# A nanobody against a YCII-related protein from Bacillota

An arginine on one helix of the target, a YCII-related domain-containing protein from Bacillota, stood out at the binding site, where it hydrogen bonded to the starting nanobody's CDR1 and framework. All structures and binding outcomes here were computed, and none came from an experiment.

Target sequence: MSENNSTPSGKMHFMLWSTPARATFRQDMTEEERNIMTQHVAYWTDKQTQGIALVFGPVLKNPAAPNGLGIVEAENEAQVSKWIAEDPAVIGGVMTTEFYPMLATLPKSYPRS

Starting nanobody: QVQLVETGGGLVQAGGSLRLSCATSGFIDRDDSEGWYRQAPGKERELVASIVLGTIAYYADSVKGRFTISRDNAKNTISLEMNSLKPDDTAVYYCNIGNLLLFGDNNWGQGTQVTVSS

Computed backbone of the complex, before any changes:
């Protein structure tokens, strides 16, 4: 019954769920919006090289209107809120992002390269 | 730079078939999506069919079971086989190659007209 005691080093995990601002975004994205999305991908790719973002990418159940998924390691919710607020897609108003705490099960030898 | 050229449109009677082809001139990788969209006069452009992750096909409900999207990797072409055509399928059809991580791309070919008469 020591579920909290199995979390080493104080790290927490969160699932991020991003939704485009309009249902037609894939079809009618402007060049400015495309530039913002390029910065958005670079932003989370950088988080991935730091080991913060474990996985990110579109969920393709409906490819005409996909959602973004991210799984992050963080010290606390305040870190996650800050990272979301600094995301170029959120700043530019092209996506909204919510997050939820989760318990992540990871392999014994988790790669970090 | 990817260029897209659609062919195969035309006039066909209801119940008939057409095969559209799209020649691509650039590299396509696993981060890309491939699709056919259509636009009827006075309407918004809509997704008809898409290939994602190189192999997974998705279809709009209005065409499911009647249309088949495919890719020929050797020829760098994307095809749309359209069967049991209805007058409501009348539109300009555009192929598109988008980037999955960017949630799309605004690059389109000139399109090919499909007209289905009753």
């Amino acid at each position: 019954m020591s579920e909290n005691n199995s979390t080493p080093s104080g790290k927490m995990h969160f699932m991020l769920w991003s939704t485009p601002a309009r249902a037609t975004f894939r079809q009618d994205m402007t060049e400015e919006e495309r530039n913002i999305m390029t910065q958005h991908v670079a932003y989370w790719t950088d988080k991935q090289t730091q080991g913060i973002a474990l996985v990110f990418g579109p969920v393709l159940k409906n490819p005409a209107a996909p959602n973004g998924l991210g799984i992050v390691e963080a010290e606390n919710e305040a870190q996650v809120s800050k990272w979301i607020a600094e995301d170029p897609a959120v700043i530019g108003g092209v996506m909204t992002t919510e997050f939820y705490p989760m318990l992540a099960t990871l392999p014994k030898s988790y790669p970090r390269s | 730079q990817v260029q897209l050229v659609e062919t195969g449109g035309g006039l066909v009677q209801a119940g008939g078939s057409l095969r559209l082809s799209c020649a691509t001139s650039g590299f396509i990788d696993r981060d890309d999506s491939e699709g056919w969209y259509r636009q009827a006069p006075g309407k918004e452009r809509e997704l008809v069919a898409s290939i994602v992750l190189g192999t997974i096909a998705y279809y709009a409900d209005s065409v499911k079971g009647r249309f088949t999207i495919s890719r020929d990797n050797a020829k760098n072409t994307i095809s749309l086989e359209m069967n049991s055509l209805k007058p409501d399928d009348t539109a300009v059809y555009y192929c598109n190659i988008g980037n999955l991580l960017l949630f799309g791309d605004n690059n389109w070919g000139q399109g090919t007209q499909v007209t289905v008469s009753s």

Numbering runs sequentially along each chain and follows no antibody scheme. The arginine was target Arg26, and its binder partners were Ser33 and Tyr37. Every replacement was made in the binder, on the best design so far, which at first was the starting nanobody.

## CDR2 and the hydrophobic tip of CDR3

Trial 1 changed leucine 53 to valine and tyrosine 58 to threonine, CDR2 residues that had rested on target Leu60 and Pro63, respectively. The variant was predicted to engage the target less tightly than the starting design. Thr58 still reached target Pro63, but Val53 had no lasting contact, and binder Ser33 lost its bond to target Arg26. Smaller side chains probably covered the target loop less well, though neither replacement was isolated.

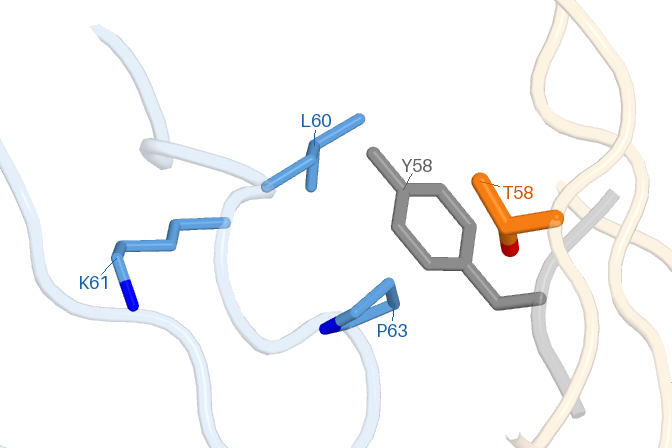
Tyrosine 58 to threonine near target Leu60, Lys61 and Pro63, with the old side chain gray, the new one orange and target residues blue. Each close-up shows one of several predicted models, with close polar atoms joined by dashes; the text follows the consensus of the predictions, so the two can differ.

Trial 2 changed leucine 100 to isoleucine, at a CDR3 position touching target Leu60. This variant was the weaker predicted binder, and it could not be placed reliably. Isoleucine branches closer to the backbone, which may have suited the loop poorly.

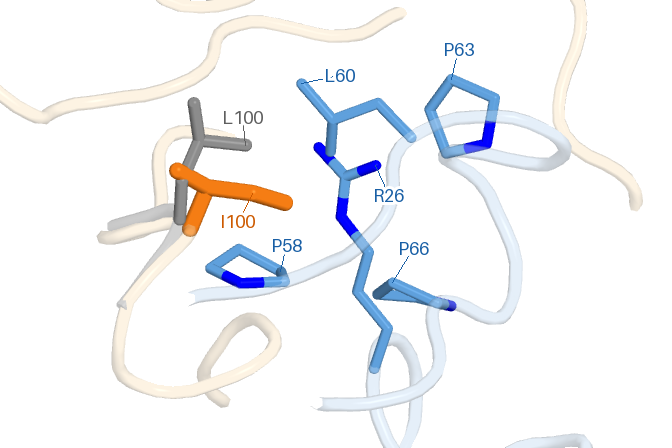
Leucine 100 to isoleucine near target Arg26, Pro58 and Leu60.

Trial 3 changed phenylalanine 103 to proline. The ring had sat in a pocket formed by target Pro20, Phe25, Met37, Pro58, Pro66, Asn67, Gly68 and Met95. The prediction flagged a large loss of affinity, with no dependable binding arrangement. Proline was probably too short to fill this largely nonpolar pocket.

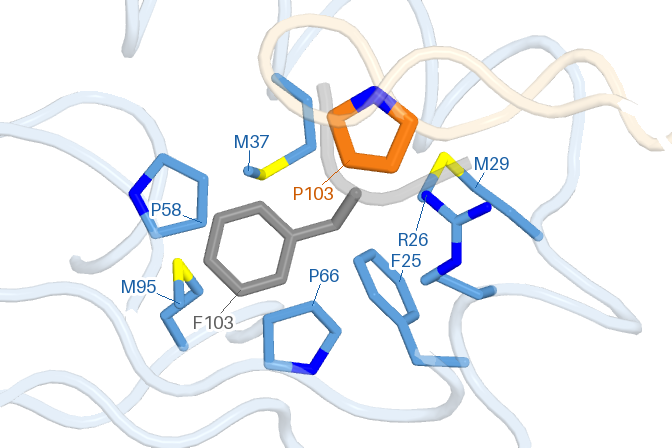
Phenylalanine 103 to proline near target Phe25, Met37, Pro66 and Met95.

Trial 4 changed leucine 53 to tryptophan, where the leucine had leaned on target Leu60. Introducing it decreased the predicted affinity. The indole only grazed that target residue, suggesting that extra bulk did not translate into a closer fit.

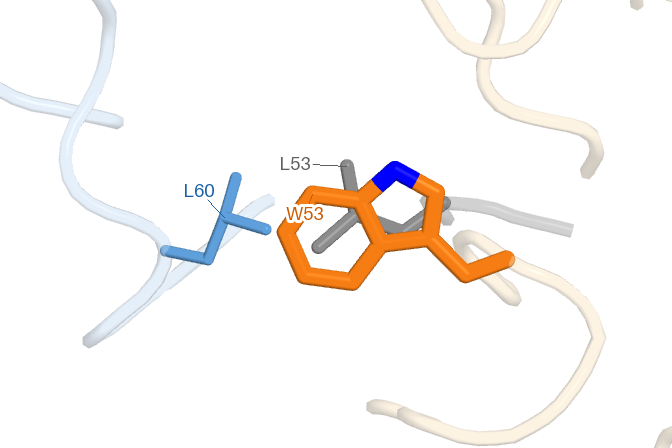
Leucine 53 to tryptophan beside target Leu60.

Trial 5 changed asparagine 96 to isoleucine, at the base of CDR3, where the asparagine had brushed target Arg26. The variant was expected to bind far less tightly, and its position was uncertain. Removing a hydrogen-bonding group beside the arginine may explain why so light a contact mattered.

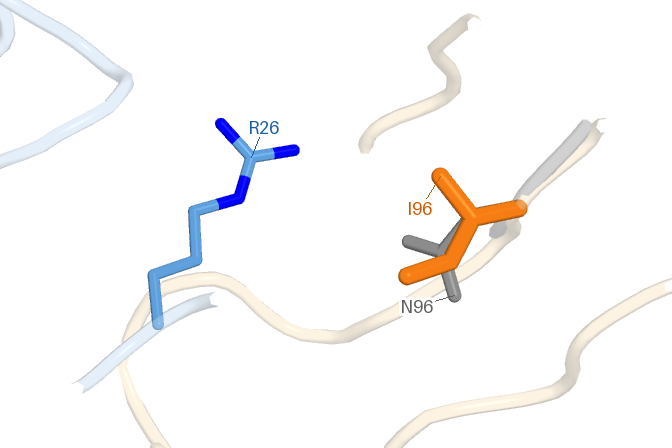
Asparagine 96 to isoleucine near target Arg26, overlaid on the earlier design's pose.

Trial 6 combined valine 52 to leucine with phenylalanine 103 to proline. The valine had touched target Leu60, and the phenylalanine had occupied the pocket. The result was a much weaker predicted binder, with no trustworthy placement. The proline alone had already done comparable damage, so little could be learned about Leu52.

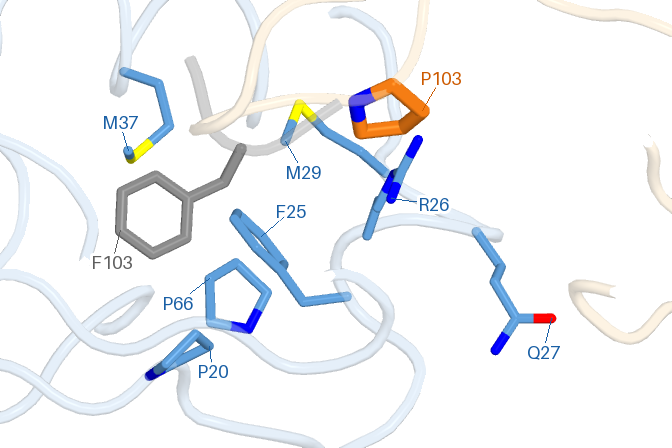
Phenylalanine 103 to proline near target Pro20, Phe25 and Met37, overlaid on the earlier design's pose.

Trial 7 changed leucine 101 to tyrosine, at a position lying against target Val41. A large affinity loss was predicted, and the complex was poorly defined. A rigid ring with a polar tip may have been hard to accommodate on this nonpolar patch.

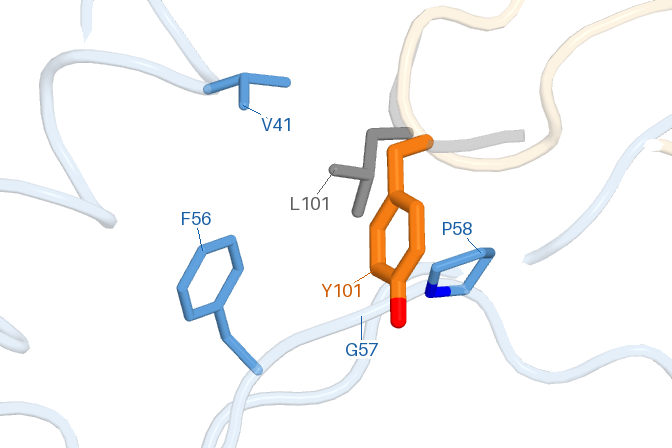
Leucine 101 to tyrosine near target Val41, Phe56 and Pro58.

Trial 8 paired leucine 100 to phenylalanine with phenylalanine 103 to isoleucine, altering the contact with target Leu60 and the pocket residue together. The pair sharply decreased predicted affinity and left the binding arrangement unresolved. Crowding at position 100, poor pocket filling at 103, or both could have been responsible.

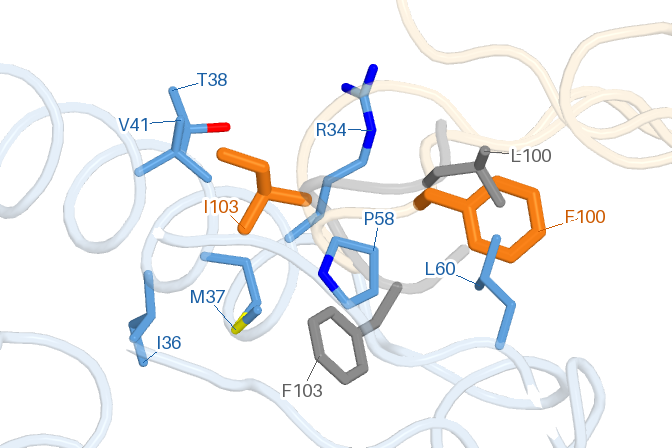
Leucine 100 to phenylalanine and phenylalanine 103 to isoleucine near target Met37, Val41 and Leu60, overlaid on the earlier design's pose.

Trial 9 changed leucine 101 to aspartate, again at the contact with target Val41. This variant was modelled to engage far less tightly and found no reliable position. Burying a charge against valine would cost hydration and offer nothing in return, a likely reason for the loss.

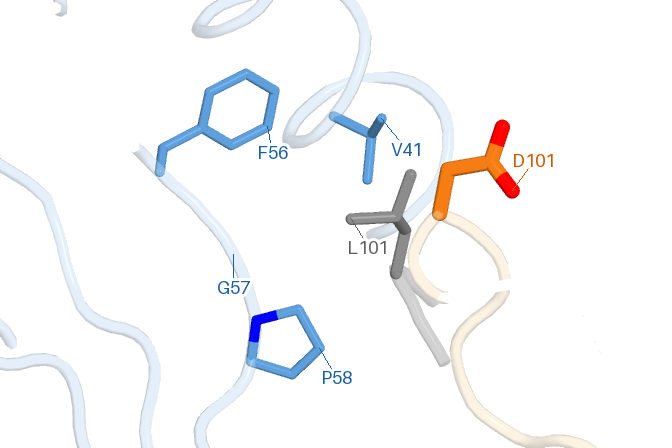
Leucine 101 to aspartate near target Val41, Phe56 and Pro58.

## The flanks of CDR3 and the CDR2 edge

Trial 10 combined glycine 98 to aspartate with aspartate 105 to serine. The glycine had made no steady contact, while the aspartate had formed a salt bridge with target Arg34. The variant was the stronger predicted binder and became the best design so far, carrying both replacements forward. Asp98 formed a salt bridge with target Arg26, and Ser105 lightly touched target Arg26 and Met29. Binder Leu102 gained contact with target Arg34, and binder Asn106 with target Thr30 and Glu31. The relocated negative charge may have suited the site better, but neither replacement could be credited alone.

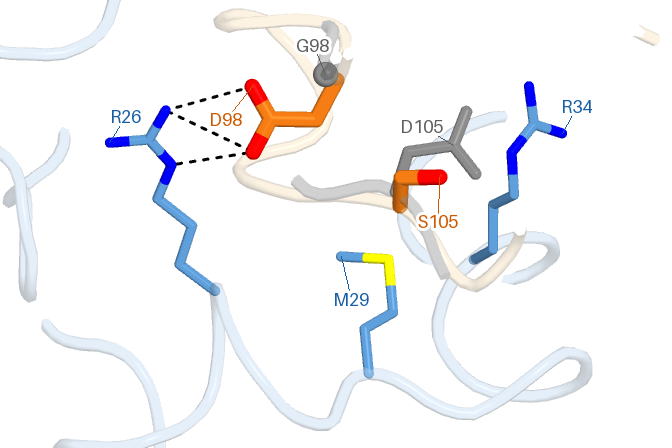
Glycine 98 to aspartate and aspartate 105 to serine near target Arg26, Met29 and Arg34.

Trial 11 changed tyrosine 58 to phenylalanine, removing the hydroxyl from the ring against target Pro63. The prediction pointed to lower affinity than that of the best design so far. The ring contact survived, while binder Asn106 lost touch with target Thr30 and Glu31. The local contacts did not explain the decline.

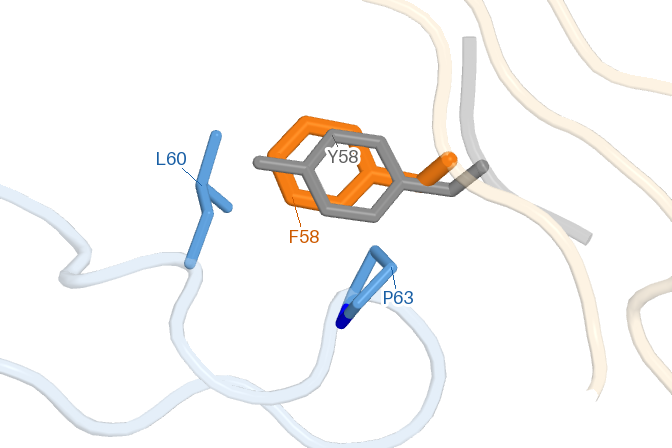
Tyrosine 58 to phenylalanine near target Leu60 and Pro63.

Trial 12 changed aspartate 98 to tyrosine, replacing the salt-bridge partner of target Arg26. Introducing it greatly decreased predicted affinity, and no convincing complex emerged. Lost charge and added bulk probably both mattered, in a position that had previously held only glycine or aspartate.

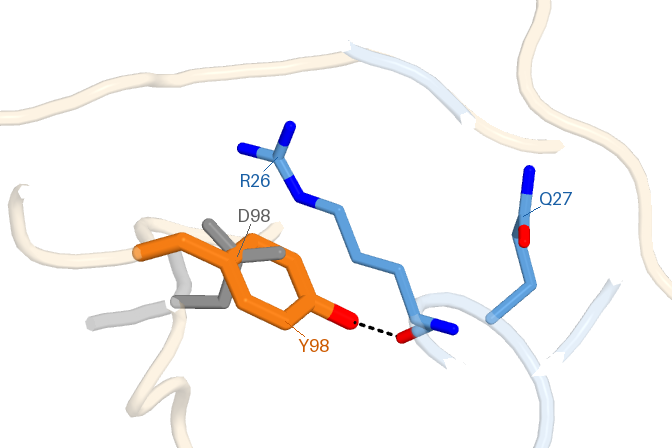
Aspartate 98 to tyrosine near target Arg26 and Gln27.

Trial 13 changed glycine 104 to proline, where the glycine had skimmed target Arg26 and Met29. The variant was predicted to hold the target far less tightly. The nanobody shifted, and although the Pro104 backbone hydrogen bonded to target Arg34, binder Ser33 and Tyr37 lost their bonds to target Arg26. The loop probably needed a backbone shape that glycine allows and proline forbids.

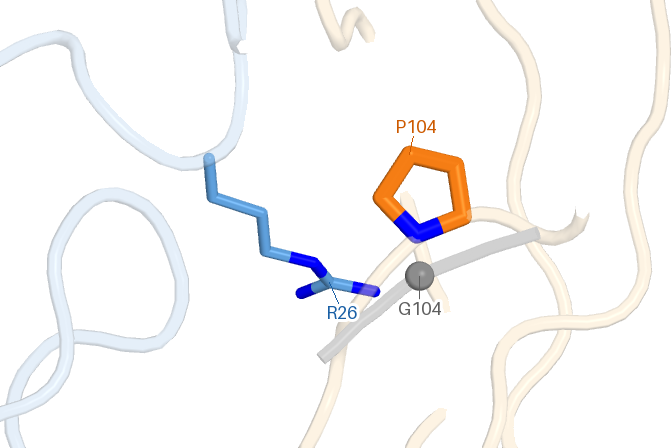
Glycine 104 to proline near target Arg26, with the old binder overlaid on the new pose.

## The pocket and its surroundings

Trial 14 changed phenylalanine 103 to methionine, in the pocket lined by target Pro20, Met37 and Met95. This variant was the stronger predicted binder and became the best design so far. Met103 kept the pocket contacts apart from target Phe25 and Pro58. Binder Leu100 picked up target Pro58, binder Asp98 switched its salt bridge from target Arg26 to Arg34, and binder Ser105 formed a backbone-to-backbone hydrogen bond with target Arg26. A long, flexible side chain may have filled the pocket while letting the loop settle.

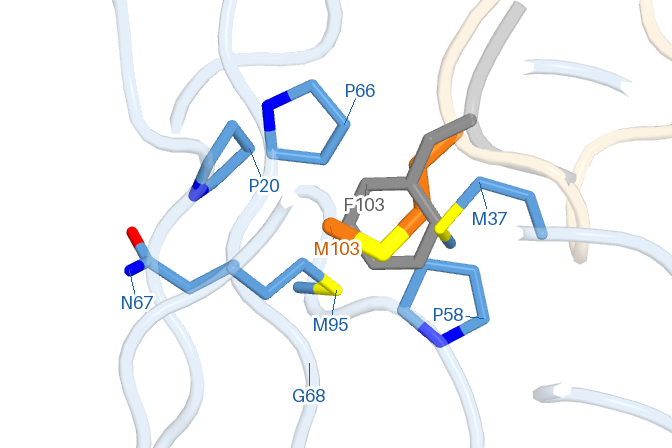
Phenylalanine 103 to methionine among target Pro20, Met37, Pro66 and Met95.

Trial 15 changed leucine 101 to glutamine, at the contact with target Val41. The calculation flagged a loss of affinity. Gln101 still reached the valine, but other contacts dropped away, including binder Met103 with target Gly68. Together with the tyrosine and aspartate results, this suggested that the patch preferred a wholly nonpolar partner.

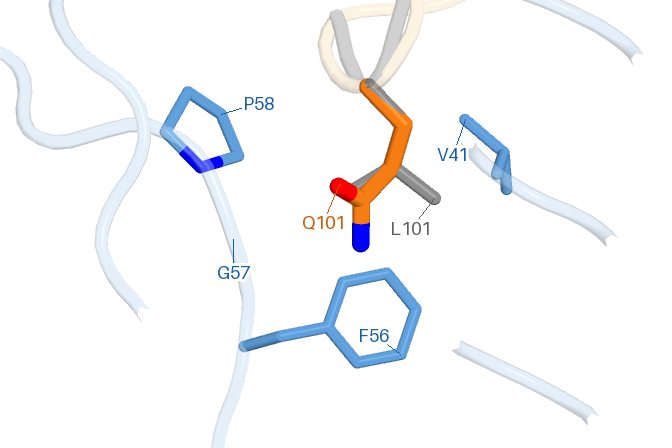
Leucine 101 to glutamine near target Val41, Phe56 and Pro58.

Trial 16 changed methionine 103 to valine, shortening the side chain that had reached target Pro20 and Met95. Predicted affinity decreased. The nanobody moved, Val103 touched only target Arg34 and Met37, and binder Asp98 lost its salt bridge. Like proline, valine seemed too short for the pocket.

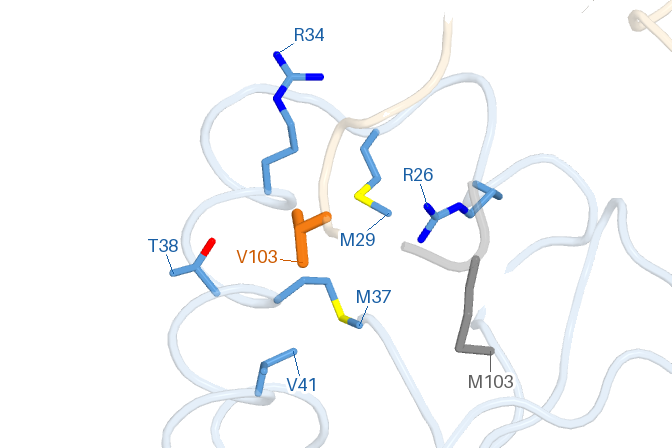
Methionine 103 to valine near target Arg34 and Met37, with the old binder overlaid on the new pose.

Trial 17 changed leucine 100 to proline, where the leucine had lain against target Pro58 and Leu60. The variant was predicted to engage more tightly and became the best design so far. Pro100 itself only brushed target Pro58, but binder Leu101 now rested on that residue. Binder Asn96 gained a hydrogen bond to target Arg26, and binder Ser50 reached target Pro63. Proline probably helped by holding CDR3 in a favorable shape, which isoleucine had apparently not done.

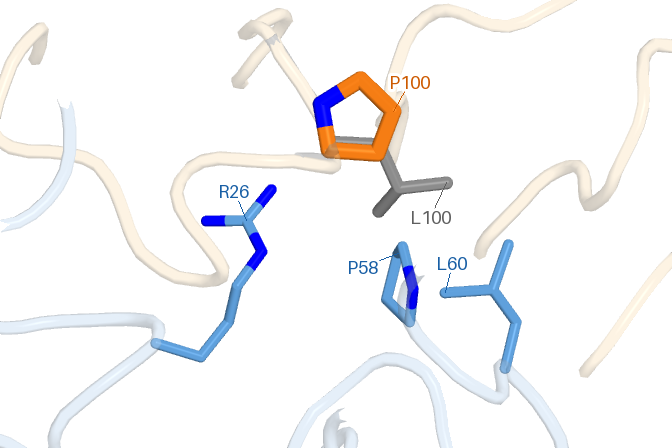
Leucine 100 to proline near target Arg26, Pro58 and Leu60.

Trial 18 combined valine 52 to leucine with proline 100 to glutamate. The valine had touched target Leu60 and Pro63, and the proline had grazed target Pro58. This variant was the weaker predicted binder. Leu52 kept the valine's contacts, and binder Glu100 and Asp98 both formed salt bridges with target Arg26, but binder Ser33 and Asn96 lost their hydrogen bonds to it. The added charge may have disrupted a better arrangement, though the two replacements were not separated.

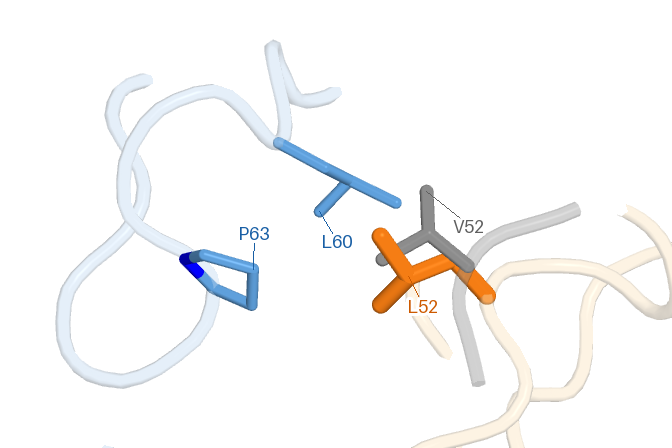
Valine 52 to leucine near target Leu60 and Pro63.

Trial 19 paired proline 100 to valine with glycine 104 to tryptophan. The proline had lightly touched target Pro58, and the glycine had lain close to target Phe25, Arg26 and Met29. A large affinity loss was predicted, with no credible placement. Either the lost rigidity or the bulky indole could have distorted the loop.

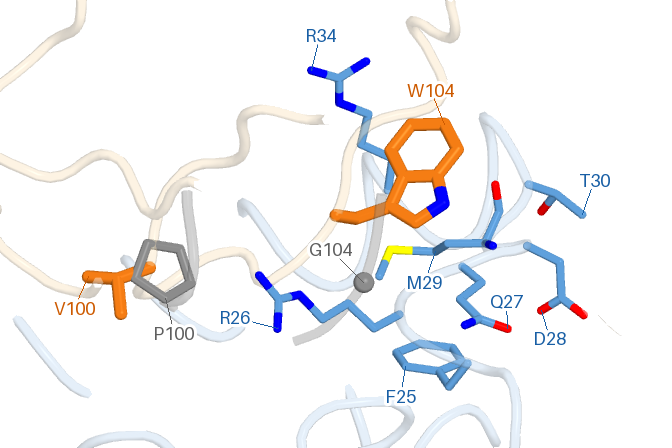
Proline 100 to valine and glycine 104 to tryptophan near target Phe25, Arg26, Met29 and Arg34.

## The whole interface

The best design overall came from trial 17 and carried glycine 98 to aspartate, leucine 100 to proline, phenylalanine 103 to methionine and aspartate 105 to serine. It was predicted to bind far better than the starting nanobody, with a confidently modelled interface.

Final nanobody: QVQLVETGGGLVQAGGSLRLSCATSGFIDRDDSEGWYRQAPGKERELVASIVLGTIAYYADSVKGRFTISRDNAKNTISLEMNSLKPDDTAVYYCNIDNPLLMGSNNWGQGTQVTVSS

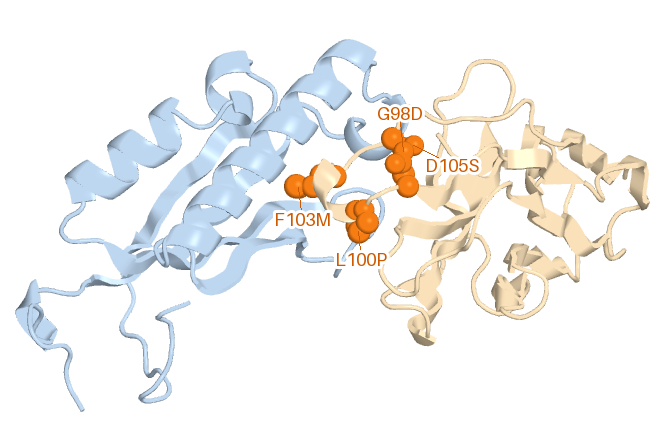
The final complex, with the target pale blue, the binder pale orange and side chains that differ from the start as orange spheres.

The predictions favored a CDR3 with a nonpolar tip and polar flanks. Binder position 103 did best with a long, flexible hydrophobic side chain, methionine, in the pocket around target Pro20, Met37 and Met95. Position 101 favored leucine against target Val41 and Pro58, while Pro100 and Gly104 appeared to shape the loop.

Around target Arg26, the predictions favored hydrogen bonds from binder Ser33, Tyr37, Asn96 and the Ser105 backbone, with binder Asp98 pairing with target Arg34. In CDR2, no tested alternative improved on Val52, Leu53 or Tyr58 beside the target loop bearing Leu60 and Pro63.

The models argued against short side chains at binder position 103, polar or charged ones at 101, isoleucine at 96, tyrosine at 98, and giving up glycine at 104. They also warned that a new salt bridge need not help when established hydrogen bonds to target Arg26 are lost with it.